# Substitutions in a minibinder against a response regulator

The target was a response regulator, possibly a single domain of it.

Target sequence: MTDPGLQPLLQTVYLVEDDAAVREALCDLLESAGMRVERFASAEELLASLHADMPGCLVADVRLPGLSGMELQAKLAETGLTIPIIIMTAHGDIPMVRKALKAGAVEFLTKPFQDSELLQAIDQAFAVDRARRQAEGIMRSLAARYDSLSARERQVMELVTDGMMNKEIADEISLSIVTVKLYRKQVMEKMQADSLADLVKMRQKLESLEK

Starting binder: MSREEIREIIKAVEKILNEGPSEDNLEEAKALYEIVKKSKGEDYNQIVEYLLQALQIIIIMAS

Predicted structure:
Amino acid sequence: MTDPGLQPLLQTVYLVEDDAAVREALCDLLESAGMRVERFASAEELLASLHADMPGCLVADVRLPGLSGMELQAKLAETGLTIPIIIMTAHGDIPMVRKALKAGAVEFLTKPFQDSELLQAIDQAFAVDRARRQAEGIMRSLAARYDSLSARERQVMELVTDGMMNKEIADEISLSIVTVKLYRKQVMEKMQADSLADLVKMRQKLESLEK
Amino acid sequence: MSREEIREIIKAVEKILNEGPSEDNLEEAKALYEIVKKSKGEDYNQIVEYLLQALQIIIIMAS
């Protein structure tokens, strides 16, 4: 197994706009460009529809009845959902939105904007969402292999990659040399390691990936 | 960093991911990381953070 990010990613634009005519016009534009759109009249409606995995991006007006686009962003951050957010804002709101961008918001579009500006912002958001997910998929593939090891297999992996010989490992964990050799074989197979050197690199990568 | 530069960097990162992180693209990933890091805390900050996270993983996996 070489690259877990090979499956096609289906990305959706999650559109939050309270004005029905504007919402439909934006939805028509996005669908005519070939995009999948889910539309919401309020931030609360979107929050009620959240699910664990939402590939794509969010497009929200900063000024919404109830929760604002900025408050929506803050609530999404609290849930741990990592979705790129594009804020649509008026010129009068720019200082407030720029302040939020410095605090970690994604991007904003100033009304009025051209159709191409919105489509381009979405394309960028989709691309960065895809890149992050691909990278995380590669990392998760290695982590999943490690997680598939039993506690004993992990212990043997640690001692082997520390440079211990089979006899030393056997003495350390009170097993026969034959049993240690069997654990080493299982570790190599489950980790998909081609050599001890490869296994050592995998351990180093796993340690570096601990954030 | 301009919108066009961000676009080009995203494309470069995606190319590395599609090829798979390896020693062949490690130096480019490091160079991209340094370029993107200079833009931290500016406009497009979340895009920059996502790119840095992806590049960090690429560098680790390519090592």
């Amino acid at each position: 197994m070489t690259d877990p990010g090979l499956q096609p990613l289906l990305q959706t634009v999650y559109l939050v706009e309270d004005d029905a005519a504007v919402r439909e016009a934006l939805c028509d534009l996005l669908e005519s460009a070939g995009m999948r759109v889910e539309r919401f009249a309020s931030a609360e409606e979107l929050l009620a529809s959240l699910h664990a995995d939402m590939p794509g991006c969010l497009v929200a007006d900063v000024r919404l009845p109830g929760l604002s686009g900025m408050e929506l962003q803050a609530k999404l951050a609290e849930t741990g959902l990592t979705i790129p957010i594009i804020i649509m804002t008026a010129h009068g709101d720019i200082p407030m939105v720029r302040k939020a961008l410095k605090a970690g918001a994604v991007e904003f579009l100033t009304k009025p904007f051209q159709d191409s500006e919105l489509l381009q912002a979405i394309d960028q958001a989709f691309a960065v969402d895809r890149a992050r997910r691909q990278a995380e998929g590669i990392m998760r593939s290695l982590a999943a292999r490690y997680d598939s090891l039993s506690a004993r297999e992990r212990q043997v992996m640690e001692l082997v990659t520390d440079g211990m010989m089979n006899k030393e490992i056997a003495d350390e964990i009170s097993l026969s040399i034959v049993t240690v050799k069997l654990y080493r074989k299982q570790v190599m197979e489950k980790m998909q390691a081609d050599s001890l050197a490869d296994l050592v690199k995998m351990r180093q990568k796993l340690e570096s990936l601990e954030k | 960093m301009s919108r066009e530069e961000i676009r080009e960097i995203i494309k470069a990162v995606e190319k590395i991911l599609n090829e798979g992180p390896s020693e062949d693209n490690l130096e480019e990933a490091k160079a991209l990381y340094e370029i993107v890091k200079k833009s931290k805390g500016e406009d497009y900050n979340q895009i920059v953070e996502y790119l840095l996270q992806a590049l960090q993983i690429i560098i680790i996996m390519a090592s």

All structures and effects on binding described here were predicted by computation, not measured.

## R7L+Y50R+I57V

Binder R7, in helix 1, grazed target Q120 and Q124. In helix 3, Y50 packed against target P84, V128 and R132, and I57 against A135, E136 and M139. R7L+Y50R+I57V made predicted binding weaker, and the mutant had no reliable pose. Arginine may have suited the partly nonpolar site beside R132 poorly, though its effect was not isolated.

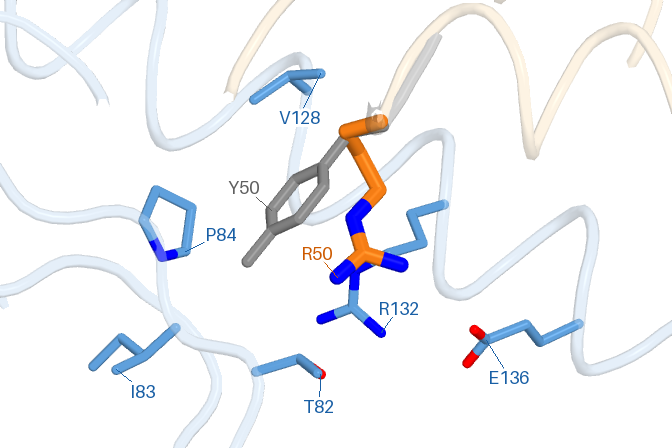
Y50R overlaid on the earlier pose near P84, V128 and R132, with the old side chain gray, the new one orange and target residues blue. Dashes in these pictures mark polar contacts in a single prediction; only those that persist from model to model count as bonds in the text.

## R3N+I10L+E14R

In helix 1, R3 formed a salt bridge with target E107 and a backbone hydrogen bond to Q124, I10 rested on A127, and E14 paired with R130. Under R3N+I10L+E14R, the modelled interface became weaker. No binding arrangement was well supported, plausibly because both charge pairs were removed and an arginine was placed near target R130.

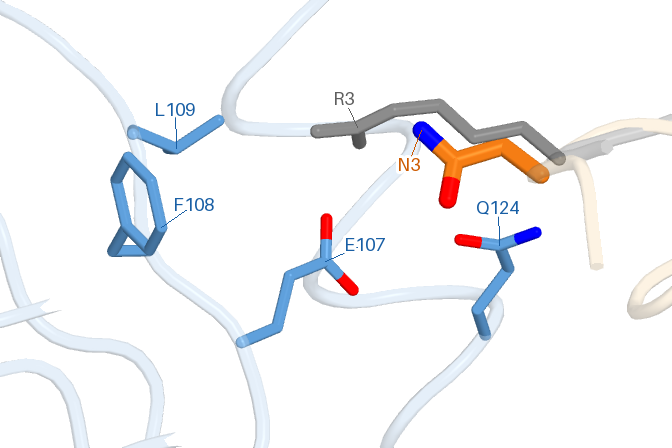
R3N overlaid on the earlier pose near target E107 and Q124.

## Y44L+I47V+A54K

Loop residue Y44 brushed target V106. In helix 3, I47 lay against V128, and A54 lightly met A131, R132 and A135. In our computational screen, Y44L+I47V+A54K was predicted to weaken binding. The mutant's placement was uncertain. A long, positive lysine may have fitted badly where alanine faced the target helix and its R132.

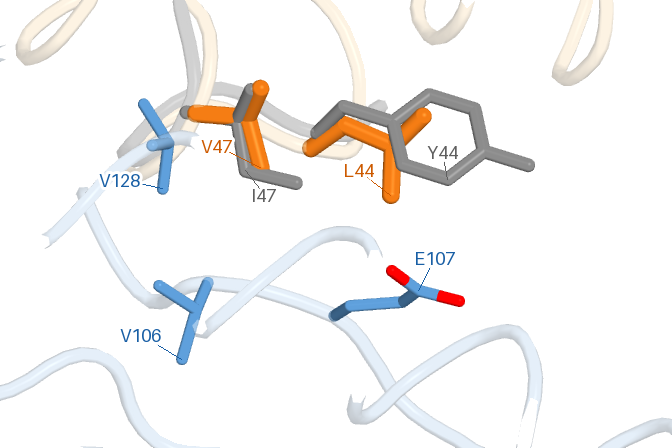
Y44L and I47V overlaid on the earlier pose near target V106, E107 and V128.

## Y44A

Here only Y44, with its marginal contact to target V106, was replaced. Y44A made computed binding weaker and left no dependable pose. So small a contact did not explain the result, though an effect on the loop's shape was possible.

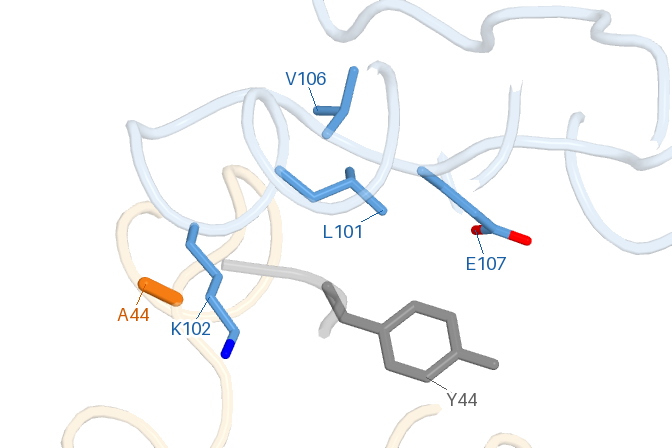
Y44A overlaid on the earlier pose near target L101, K102, V106 and E107.

## R7E+E14D+Y50F

R7 skimmed target Q120 and Q124, E14 bridged to R130, and Y50 sat against P84, V128 and R132. Under R7E+E14D+Y50F, the interface was predicted to become weaker. With no trustworthy pose, the cause stayed open among a charge reversal, a shortened acid and a lost hydroxyl.

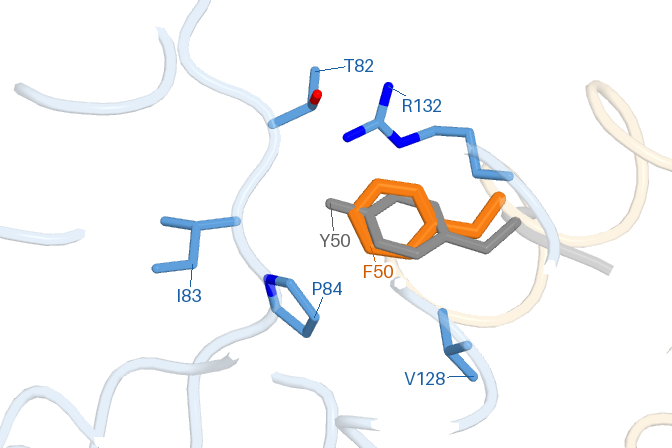
Y50F with target T82, P84, V128 and R132.

## V13F+I60Q+M61Q

V13, in helix 1, just reached target A131. At the end of helix 3, I60 packed against K205, S208 and L209, while M61 met I138, L142 and K205 and made a backbone hydrogen bond to K205. Our screen predicted that V13F+I60Q+M61Q would weaken binding. The mutant docked without confidence. Two polar amides probably suited this largely hydrophobic patch poorly, and F13 may have added crowding.

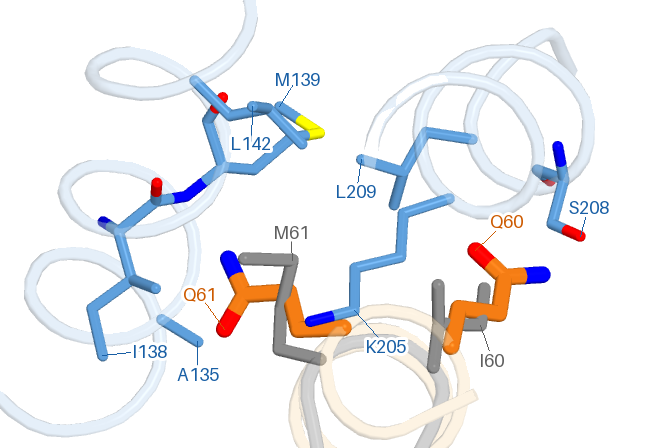
M61Q and I60Q overlaid on the earlier pose near target I138, L142, K205 and L209.

## I10V+K30E+M61F

I10 touched target A127, K30 in helix 2 had no lasting target contact, and M61 lay among I138, L142 and K205. I10V+K30E+M61F made predicted binding stronger, and this mutant replaced the starting binder as the working design.

V10 reached both A127 and V128, while E30 stayed off the target. F61 kept methionine's packing partners and added M139 and L209, without the hydrogen bond to K205. Binder D43 and Y44 picked up target L101, although a few contacts lapsed, including R3's hydrogen bond. The ring's wider coverage of the hydrophobic patch was a plausible reason for the gain, but the three substitutions were not separated.

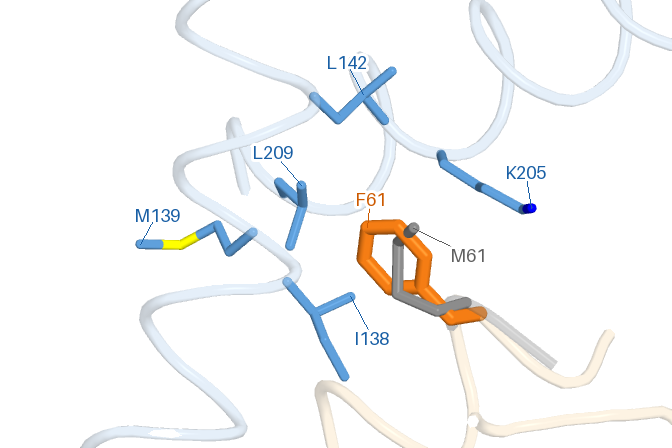
M61F with target I138, M139, L142, K205 and L209.

## Y50M

In the working design, Y50 packed against target T82, V128 and R132 and hydrogen-bonded to the T82 backbone. Under Y50M, the computed interface became stronger, and the substitution was carried forward.

M50 gave up T82 and nestled among P84, V128, D129 and R132. Binder Q46 gained packing on P84 and a hydrogen bond to the I83 backbone, and I6 reached Q124, while the L101 contacts disappeared. A flexible, unbranched side chain probably fitted between the target's loop and helix better than a ring, letting Q46 settle against the loop.

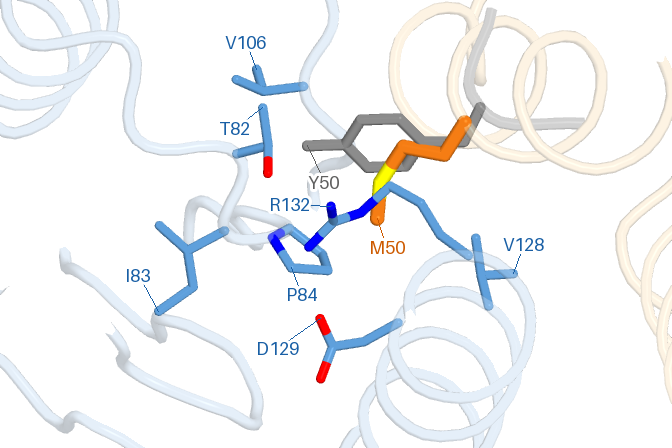
Y50M with target T82, P84, V128, D129 and R132.

## E14L+Y44P+Q53Y

E14 held its salt bridge with target R130, Y44 now leaned on E107, and Q53 in helix 3 only brushed R132. In our computational screen, E14L+Y44P+Q53Y was predicted to strengthen binding, so this mutant became the working design.

L14 packed against R130 and A131, P44 against K102, and Y53 against R132. The gain came despite the loss of two salt bridges, E14's and one between binder D43 and target R98. Covering the aliphatic stems of the target's arginines may have been worth more than exposed charge pairs, and proline may have stiffened the loop.

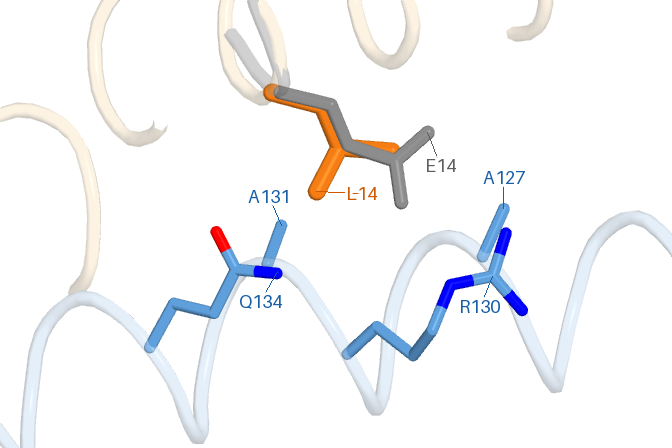
E14L with target A127, R130, A131 and Q134.

## D43G+M50Y+A54L

Loop residue D43 no longer touched the target consistently, M50 packed against P84, V128 and R132, and A54 grazed A131, R132 and A135. D43G+M50Y+A54L made predicted binding much weaker, with no credible pose. It reversed a favorable substitution, but tyrosine had supported a pose before, so crowding by L54 or a looser loop probably contributed.

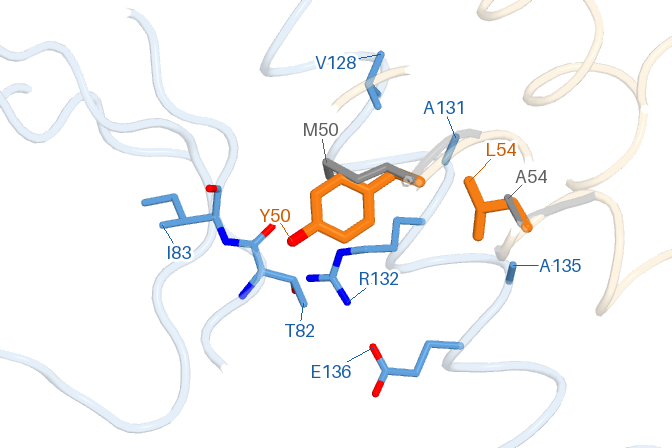
M50Y and A54L overlaid on the earlier pose near target V128, A131, R132 and A135.

## Y53R

The Y53 ring lay against target R132. Under Y53R, the modelled interface became much weaker. R53 formed a salt bridge with E136 in place of that packing, and binder Q46, L51 and I57 even gained contacts. The exposed ion pair apparently could not replace an aromatic surface on R132, and the neighboring positive charges may have repelled each other.

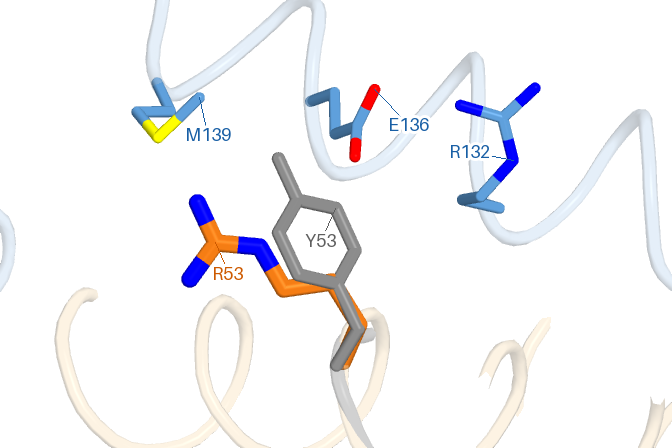
Y53R with target R132, E136 and M139.

## N18Q+M50Y+F61E

N18, in helix 1, made a slight contact with target Q134, M50 sat among P84, V128 and R132, and F61 covered I138, M139, L142, K205 and L209. Our screen predicted that N18Q+M50Y+F61E would greatly weaken binding. No convincing pose emerged. Burying a carboxylate among hydrophobic residues was probably costly, on top of losing M50.

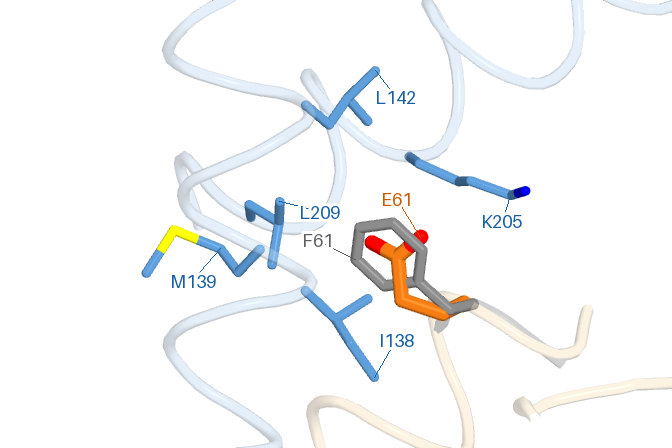
F61E overlaid on the earlier pose near target I138, M139, L142, K205 and L209.

## A54R+I60R+F61L

A54 lightly met target A131, R132 and A135, I60 packed against K205, S208 and L209, and F61 filled the adjoining patch. A54R+I60R+F61L made computed binding far weaker, and the binder's position became uncertain. The new arginines would have approached positive R132 and K205, so repulsion and crowding were likely causes, perhaps along with the lost ring.

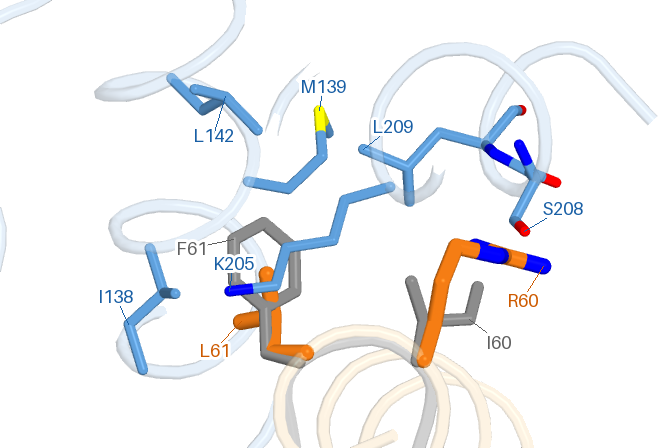
F61L and I60R overlaid on the earlier pose near target L142, K205, S208 and L209.

## R3E+I47L+F61M

R3 paired with target E107, I47 touched Q124 and V128, and F61 spanned the patch from I138 to L209. Under R3E+I47L+F61M, the interface was predicted to become weaker.

E3 put a negative charge beside E107, though it made a backbone hydrogen bond to Q124. L47 added A125, while M61 regained the hydrogen bond to K205 but lost M139 and L209. Repulsion and reduced hydrophobic coverage probably outweighed the new contacts.

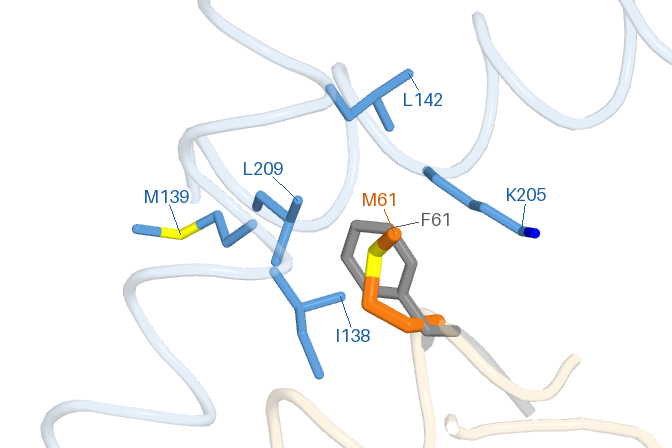
F61M with target I138, M139, L142, K205 and L209.

## A31K+I47A+Q56K

Neither A31 in helix 2 nor Q56 in helix 3 had a persistent target contact, while I47 packed against Q124 and V128. In our computational screen, A31K+I47A+Q56K was predicted to strengthen binding, and all three substitutions entered the working design.

K31 stayed clear of the target, A47 kept only V128, and K56 hydrogen-bonded to the backbone of target K211. Binder Q46 gained packing on G104 and a hydrogen bond to the V106 backbone. The smaller A47 may have let its neighbor sit closer, although K56 could equally have supplied the gain.

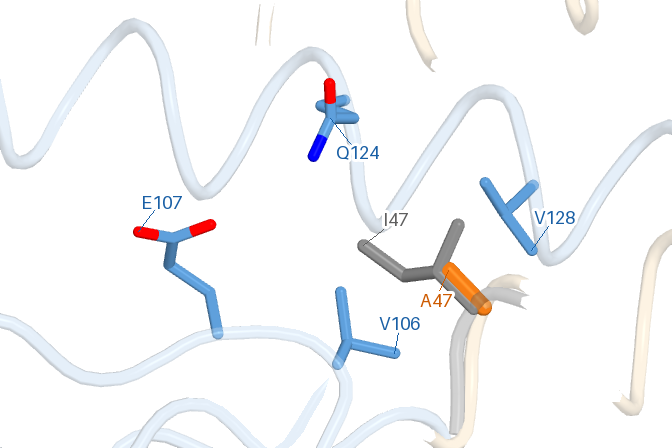
I47A with target V106, E107, Q124 and V128.

## L17I+A47S+F61L

L17, in helix 1, packed against target A131, Q134 and A135, A47 against V128, and F61 against its five partners. L17I+A47S+F61L made predicted binding much weaker.

I17 and S47 kept the same partners, but L61 retained only I138, plus a backbone hydrogen bond to K205. K56 lost its bond to K211. New polar contacts, including a salt bridge from binder E23 to target K201, did not compensate. The underfilled patch was a likely cause, though a polar serine against V128 and a β-branched residue in helix 1 may also have hurt.

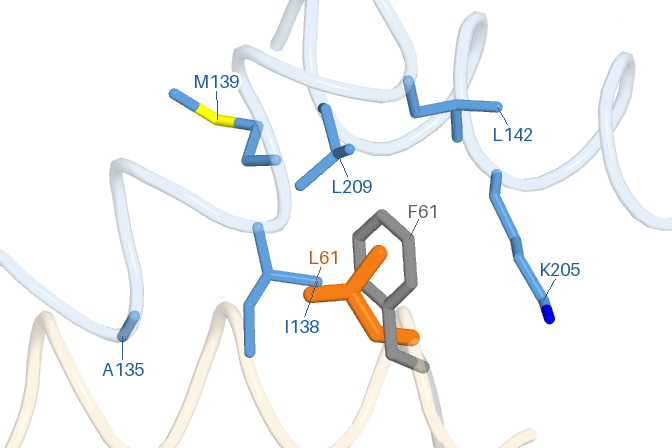
F61L with target I138, M139, L142, K205 and L209.

## The final design

The best design overall was the one obtained with A31K+I47A+Q56K, which also carried I10V+K30E+M61F, Y50M and E14L+Y44P+Q53Y. It was predicted to bind far better than the starting binder, with a confidently modelled interface.

Final binder: MSREEIREIVKAVLKILNEGPSEDNLEEAEKLYEIVKKSKGEDPNQAVEMLLYALKIIIIFAS

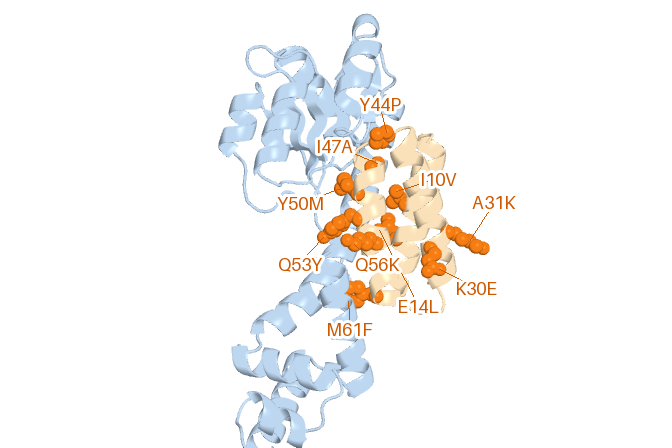
The final complex, with the target pale blue, the binder pale orange and side chains that differ from the start shown as orange spheres.

## What the predictions favor

The predictions favored nonpolar packing along the target helix from Q124 to L142, supplied by binder I6, V10, L14, L17, A47 and I57, with P21 in the loop. The clearest preferences, each from a single substitution, were methionine over tyrosine at 50, between target P84, V128 and R132, and tyrosine over arginine at 53, against R132.

Evidence elsewhere came mostly from combined substitutions. It favored phenylalanine at 61, beside I60, to cover the patch formed by target I138, M139, L142, K205 and L209, and small residues at 47 and 54. The polar anchors were R3 opposite target E107, K56 at the K211 backbone, and Q46, which hydrogen-bonded to the backbones of I83, I85, A105 and V106.

The predictions argued against polar or charged residues at 60 and 61, leucine at 61, bulk at 54, an acid facing target E107, and arginines near R132 or K205. Trading close packing for an exposed salt bridge was also disfavored.